Side-chain changes in a nanobody against a bacterial plasmid stabilization protein

The target was a bacterial plasmid stabilization system protein, or possibly one domain of it: MREISFSSSFKRSFKKRIKGNVDLEAKFWQKVERFTADPFDQSLKTHKLSGKLDELWSFSVDYDARVLFYFTDEGNAVFVDIGSHDEVY

The starting nanobody, numbered sequentially rather than by an antibody scheme, was: EVQLVESGGGVVQPGGSLRLSCAASGFSSDNYFMYWYRQAAGIERELIASITPLGTTNYVDSVKGRFTISRDNSENTMYLQMNSLRAEDTGLYYCATSSFGRGSEISVWGQGTLVTVSS

This is the structural model for those sequences.
């Protein structure tokens, strides 16, 4: 299982955009479970970003919400942002 | 190795308050879900409150509005503030942790702390 860390920026975005939305938060934790087993699980639609967000990756929580993250040297992950397509890209 | 130790249980009158603590050692508290369970005589151990690594709390209906779960990551400690206690709240209170995900599999249990509500 992969270890996940939440950055301060991720925590702020989560509180602002996700916390309190029962259905979306439940989907987030379900996707996190899949992510820890396999970051490239097909349901996550994981892909690497380019341009100004080079070195970051993205996975899907649902059609309106994505997580931005990067991998550490040990193969763990640091989540840095969450929100809609327009909020995170 | 992860270890959990509960404290703060005791005897109180109906309507009273108690604050339970769960001291955690041996893990990063950012990576685990934390829970309070209770077990009354003749009843299976039941989940009563949970808190995610990101601070989202959930409660069963029987304790909503009376109990508040919280965690202090700087002290690796979780709390359960119990107000307006009732006789049916009597039981052993356990803290517990699980890895990420919401499976039924608890990774670590504490030993329990006894709460008795009686006049």

All structures here were modelled, and every binding outcome is a prediction from those models rather than a measurement.

For p.Asn31Arg, the first trial, predicted binding was lower than for the starting design. Asn31, in the binder's CDR1 loop, had only grazed target Ile4. The arginine variant could not be placed reliably on the target, so its contacts offered no explanation. The starting design remained the running best.

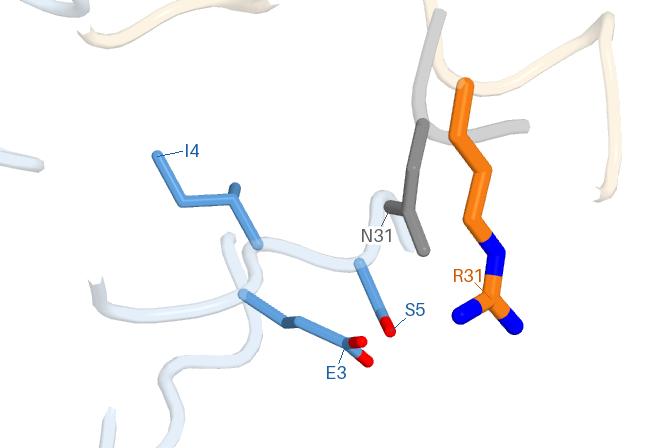
The p.Asn31Arg site, with the old side chain in gray, the new one in orange, and target Glu3, Ile4 and Ser5 in blue. Here and below, any dashes link polar atoms that lie close in one sampled model; only those that persist from model to model count as bonds in the text.

The variant combining p.Pro53Tyr and p.Arg102Lys was expected to bind less tightly than the running best. Binder Pro53 in CDR2 had rested against target Trp29, while Arg102 in CDR3 had scarcely reached target Glu33. No dependable pose emerged. Replacing compact, rigid proline with tyrosine was the more drastic change chemically, but the effects of the mutations could not be separated.

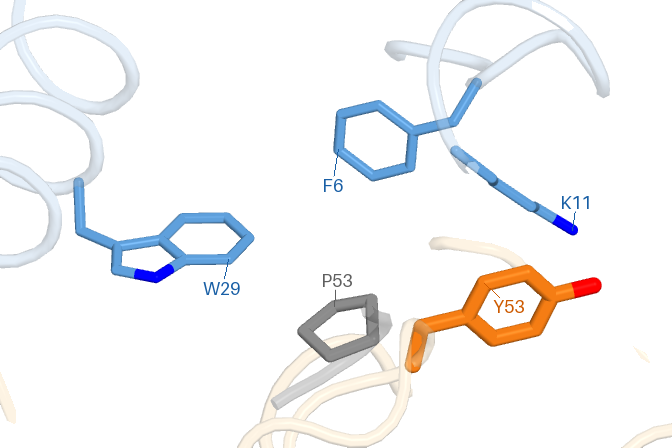
The p.Pro53Tyr site, overlaid on the earlier pose, with target Phe6, Lys11 and Trp29.

With p.Phe33Thr and p.Thr52Ala together, affinity was estimated to be far lower than that of the running best. Binder Phe33 in CDR1 and Thr52 in CDR2 had both leaned on target Trp29, and the variant had no convincing pose. Shrinking both side chains probably removed cover from the broad tryptophan ring, though neither could be blamed individually.

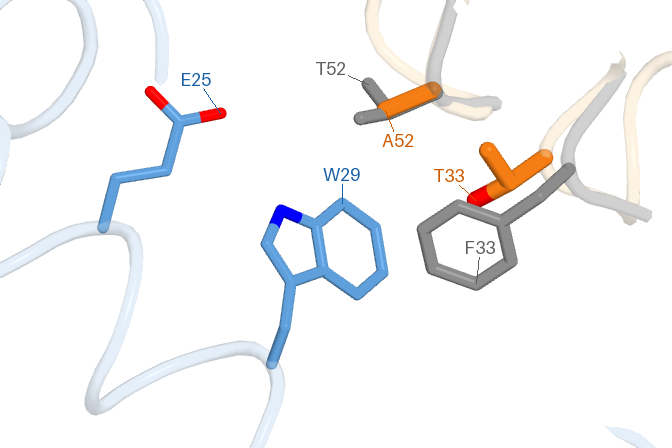
The p.Phe33Thr and p.Thr52Ala sites, overlaid on the earlier pose, with target Glu25 and Trp29.

For p.Phe100Ile, computed binding was higher, and the variant became the running best. In the binder's CDR3, Phe100 had touched target Ile4, Phe6, Trp29 and Val32, whereas isoleucine kept only Phe6. Elsewhere, binder Asp30 gained a salt bridge to target Lys11. The smaller, still hydrophobic side chain may have let the loops settle more comfortably, a reminder that more contact at one position need not mean a better overall fit.

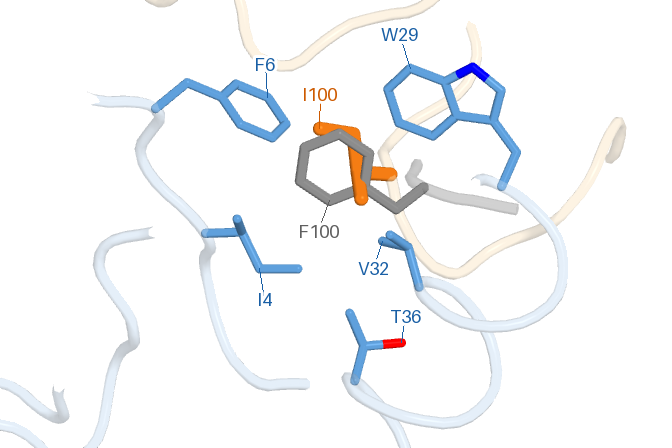
The p.Phe100Ile site with target Ile4, Phe6, Trp29, Val32 and Thr36.

The p.Asn31Gly variant was predicted to bind less tightly than the running best. Binder Asn31 by now formed a hydrogen bond to the backbone of target Ile4. Glycine made no lasting contact, and the neighbouring Asp30 lost its salt bridge to target Lys11. Removing the side chain plausibly cost CDR1 an anchor while making it more flexible.

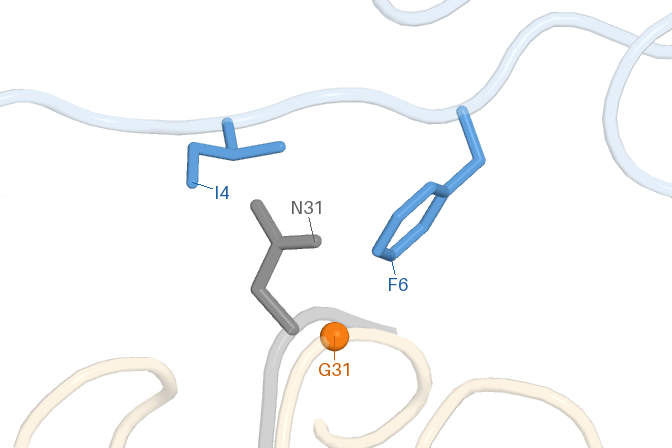
The p.Asn31Gly site with target Ile4 and Phe6.

The p.Gly101Ser variant's affinity was estimated to be far higher than that of the running best, and the mutation was carried forward. Gly101 in CDR3 had only brushed target Met1, Glu33 and Thr36, but serine packed against Met1 and Thr36. Binder Asn31 gained contact with target Glu3, and binder Ile100 exchanged target Phe6 for Val32 and Thr36, although the salt bridge from binder Asp30 disappeared. The benefit may have come from this wider resettling as well as from serine itself.

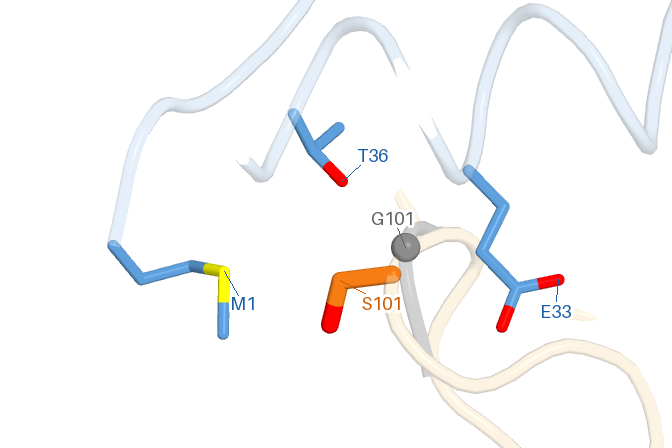
The p.Gly101Ser site with target Met1, Glu33 and Thr36.

For p.Phe33Arg with p.Leu54Glu, modelled binding was far lower. Binder Phe33 had lain against target Trp29, and Leu54 in CDR2 had nestled among target Phe6, Phe10, Phe14, Phe28 and Trp29. The variant could not be positioned with confidence. Burying charges among aromatic rings means stripping away their water, a likely penalty here, although the share of each mutation was unknown.

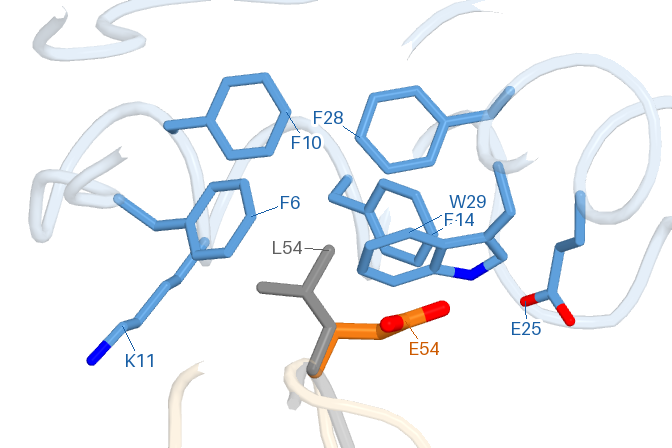
The p.Leu54Glu site, overlaid on the earlier pose, with target residues including Phe6, Phe10, Phe14, Phe28 and Trp29.

The p.Asp30Trp variant was expected to hold the target less tightly than the running best. Asp30 in CDR1 had been packing against target Phe6, yet tryptophan found no stable partner. Binder Asn31 also lost target Glu3, and binder Leu54 lost target Phe10. The large ring apparently disturbed the fit instead of pairing with the nearby phenylalanine.

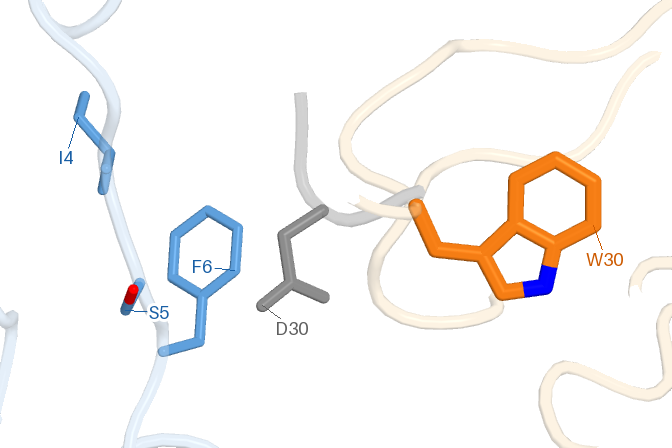
The p.Asp30Trp site with target Ile4, Ser5 and Phe6.

The p.Thr56Ser variant's estimated affinity was close to that of the running best, which stayed unchanged. Thr56 in CDR2 had both packed against target Glu25 and hydrogen bonded to it. Serine kept only the hydrogen bond, suggesting that the hydroxyl group mattered more than threonine's extra methyl.

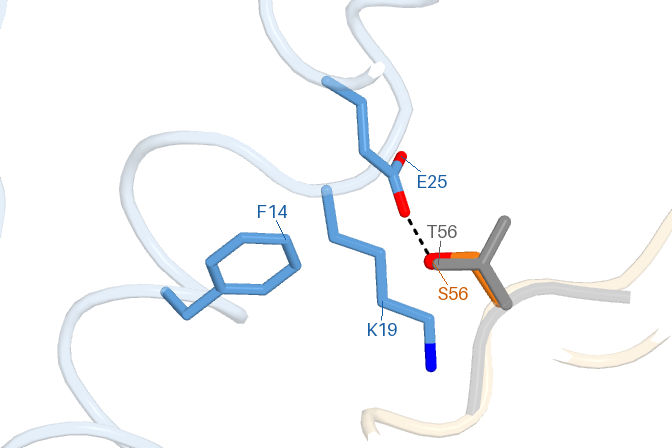
The p.Thr56Ser site with target Phe14, Lys19 and Glu25.

For p.Thr56Tyr with p.Ser101Lys, predicted binding was far lower. Binder Thr56 had bonded to target Glu25, and binder Ser101 had sat against target Met1 and Thr36. No trustworthy pose was found with the larger residues. Tyrosine carries its hydroxyl much farther from the backbone and may have been unable to keep the bond, but the lysine could also have contributed.

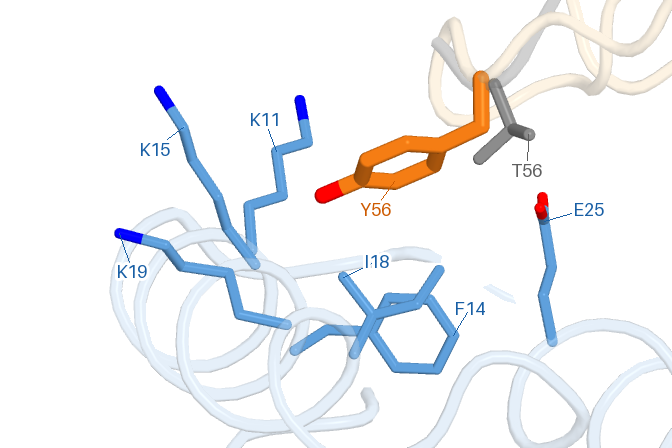
The p.Thr56Tyr site with target residues including Phe14, Lys19 and Glu25.

The p.Asn31Tyr variant's affinity was computed to be lower than that of the running best. Binder Asn31 had touched target Glu3 and bonded to the backbone of target Ile4, whereas tyrosine lay against target Ser5 and Phe6. Binder Leu54 and Ile100 also lost target Phe10 and Thr36, respectively. The new packing seemed a poor trade for a well-placed polar contact and the surrounding fit.

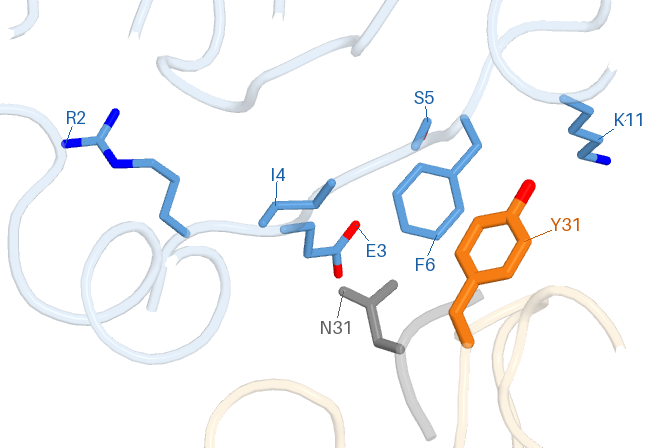
The p.Asn31Tyr site with target residues including Glu3, Ile4, Ser5 and Phe6.

The p.Pro53Ile variant was predicted to bind far less tightly than the running best. Binder Pro53 had packed against target Trp29, and the isoleucine variant yielded no reliable placement. Hydrophobic character alone was apparently insufficient. Proline's ring restricts the backbone and may have held CDR2 in a shape that suited the target.

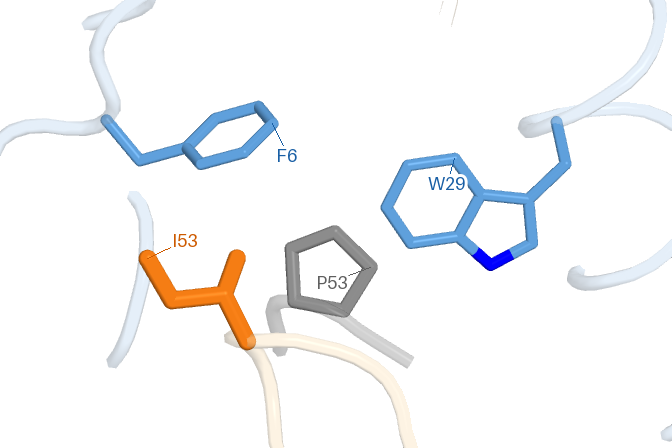
The p.Pro53Ile site with target Phe6 and Trp29.

For p.Ser101Met, modelled binding was lower. At this CDR3 position, methionine touched target Met1 and Thr36 just as serine had, so the contacts did not explain the decline.

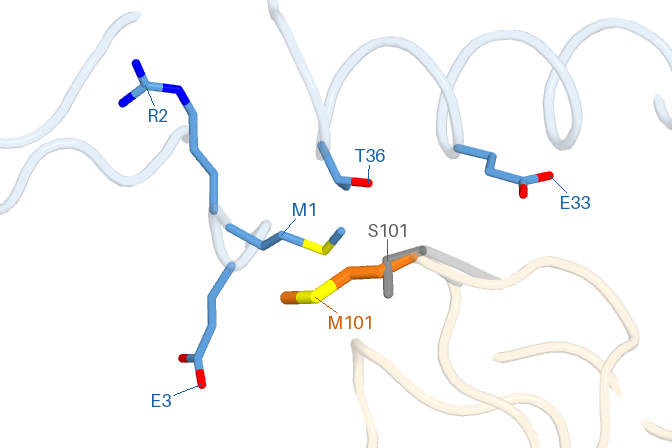
The p.Ser101Met site with target residues including Met1, Arg2 and Thr36.

The variant carrying p.Asn31Arg and p.Leu54Phe was expected to bind less tightly than the running best. Binder Arg31 formed a salt bridge with target Glu3 but gave up the bond to the target's Ile4 backbone. Binder Phe54 kept most of leucine's aromatic neighbours, lost target Phe28, and added contact with target Lys11 and a backbone hydrogen bond to target Lys19. Binder Asp30 regained its salt bridge, while binder Ile100 traded target Thr36 for Phe6. These attractive-looking additions apparently failed to repay the disturbed fit, though the loss could not be assigned to either mutation.

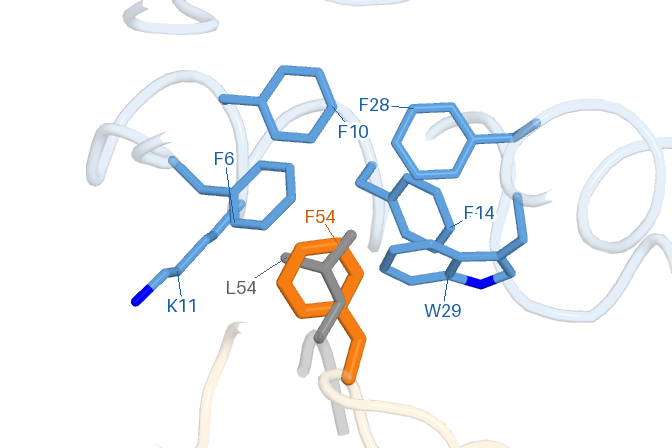
The p.Leu54Phe site with target Phe6, Phe10, Lys11, Phe14, Phe28 and Trp29.

The p.Leu54Ala variant's affinity was estimated to be far below that of the running best. Binder Leu54 had reached into the cluster of target Phe6, Phe10, Phe14, Phe28 and Trp29, and without it the pose was uncertain. Alanine's methyl group was probably too short to fill that space, which pointed to leucine as a central hydrophobic anchor.

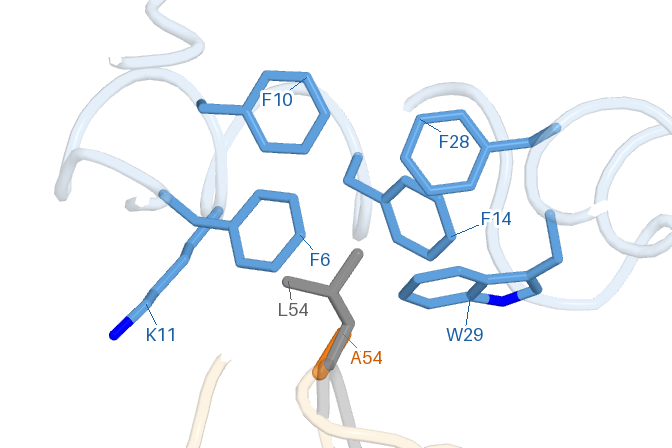
The p.Leu54Ala site, overlaid on the earlier pose, with target Phe6, Phe10, Lys11, Phe14, Phe28 and Trp29.

For p.Ser28Tyr, computed binding was lower. Neither residue at this CDR1 position made a persistent contact with the target. Even so, binder Asn31 lost target Glu3 and binder Leu54 lost target Phe10, suggesting that the added bulk acted indirectly, perhaps by shifting the loop.

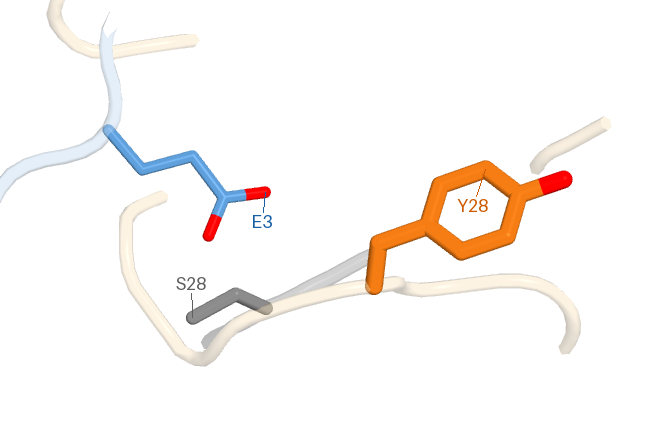
The p.Ser28Tyr site with target Glu3.

The variant with p.Ser101Arg and p.Gly103Ile was predicted to bind more tightly than the running best, and took its place. In CDR3, Arg101 preserved the contacts with target Met1 and Thr36 and added a hydrogen bond to the backbone of target Arg2. Binder Gly103 had hardly met target Glu33, whereas isoleucine packed against target Trp29 and Glu33 and made a backbone hydrogen bond to the latter. Arginine's polar tip and isoleucine's nonpolar surface could both have helped, but neither was tested alone.

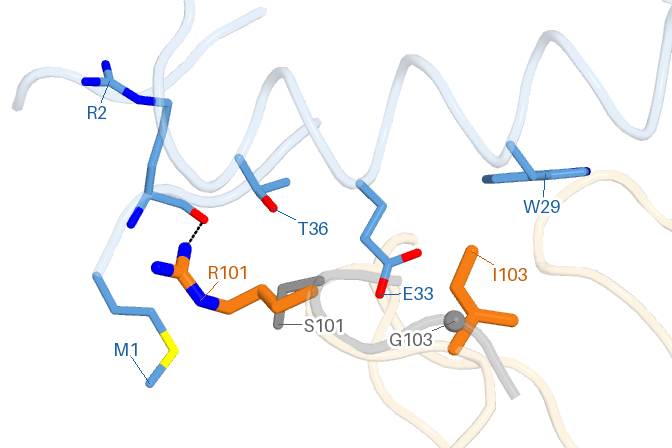
The p.Ser101Arg and p.Gly103Ile sites with target Met1, Arg2, Trp29, Glu33 and Thr36.

The p.Pro53Arg variant's estimated affinity was far lower than that of the running best. Binder Pro53 had still rested on target Trp29, and arginine left no credible pose. As with tyrosine and isoleucine here, the result was consistent with a need for proline's compact shape or its restraint on the loop.

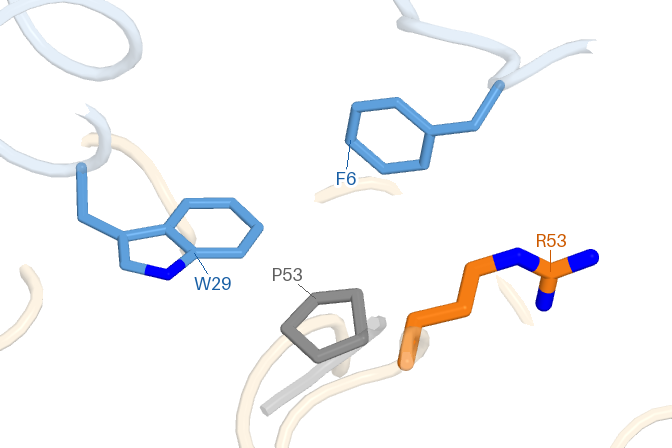
The p.Pro53Arg site, overlaid on the earlier pose, with target Phe6 and Trp29.

The overall best design differed from the start by p.Phe100Ile, p.Gly101Arg and p.Gly103Ile. Its interface was modelled with confidence, and it was predicted to bind far more tightly than the starting nanobody. Its sequence was: EVQLVESGGGVVQPGGSLRLSCAASGFSSDNYFMYWYRQAAGIERELIASITPLGTTNYVDSVKGRFTISRDNSENTMYLQMNSLRAEDTGLYYCATSSIRRISEISVWGQGTLVTVSS

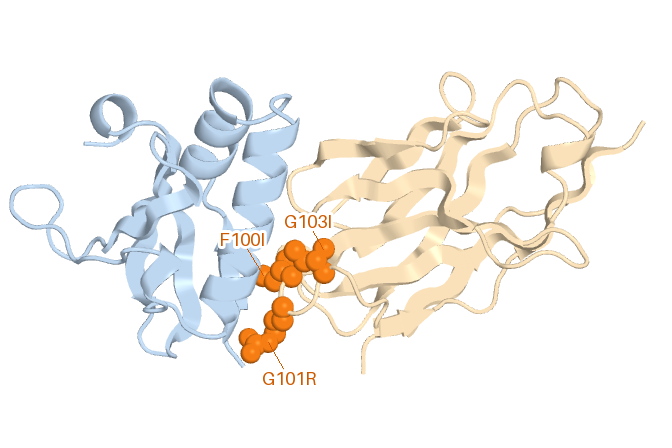
The whole final complex, with the target in pale blue, the binder in pale orange and the side chains that differ from the start as orange spheres.

The predictions favored a binder that covered the target's aromatic patch with closely fitting nonpolar side chains. Binder Leu54 sat among target Phe6, Phe10, Phe14, Phe28 and Trp29, while binder Phe33, Thr52 and Pro53 gathered around that same tryptophan. The evidence for keeping Leu54 and Pro53 was strongest, since changing either alone caused a large predicted loss. In CDR3, the models preferred isoleucine to phenylalanine at 100, and serine to glycine or methionine at 101, with the pairing of Arg101 and Ile103 doing better still.

Around this core, the predictions favored modest polar side chains on the binder: Asp30 and Asn31 to bond with the target backbone at Phe6 and Ile4, and threonine or serine at 56 to bond with target Glu25. They argued against bulky aromatics at binder positions 28, 30 and 31, glycine or arginine at 31, replacing Pro53 and shortening Leu54. On the less direct evidence of a paired mutation, they also discouraged placing charges against the aromatic patch.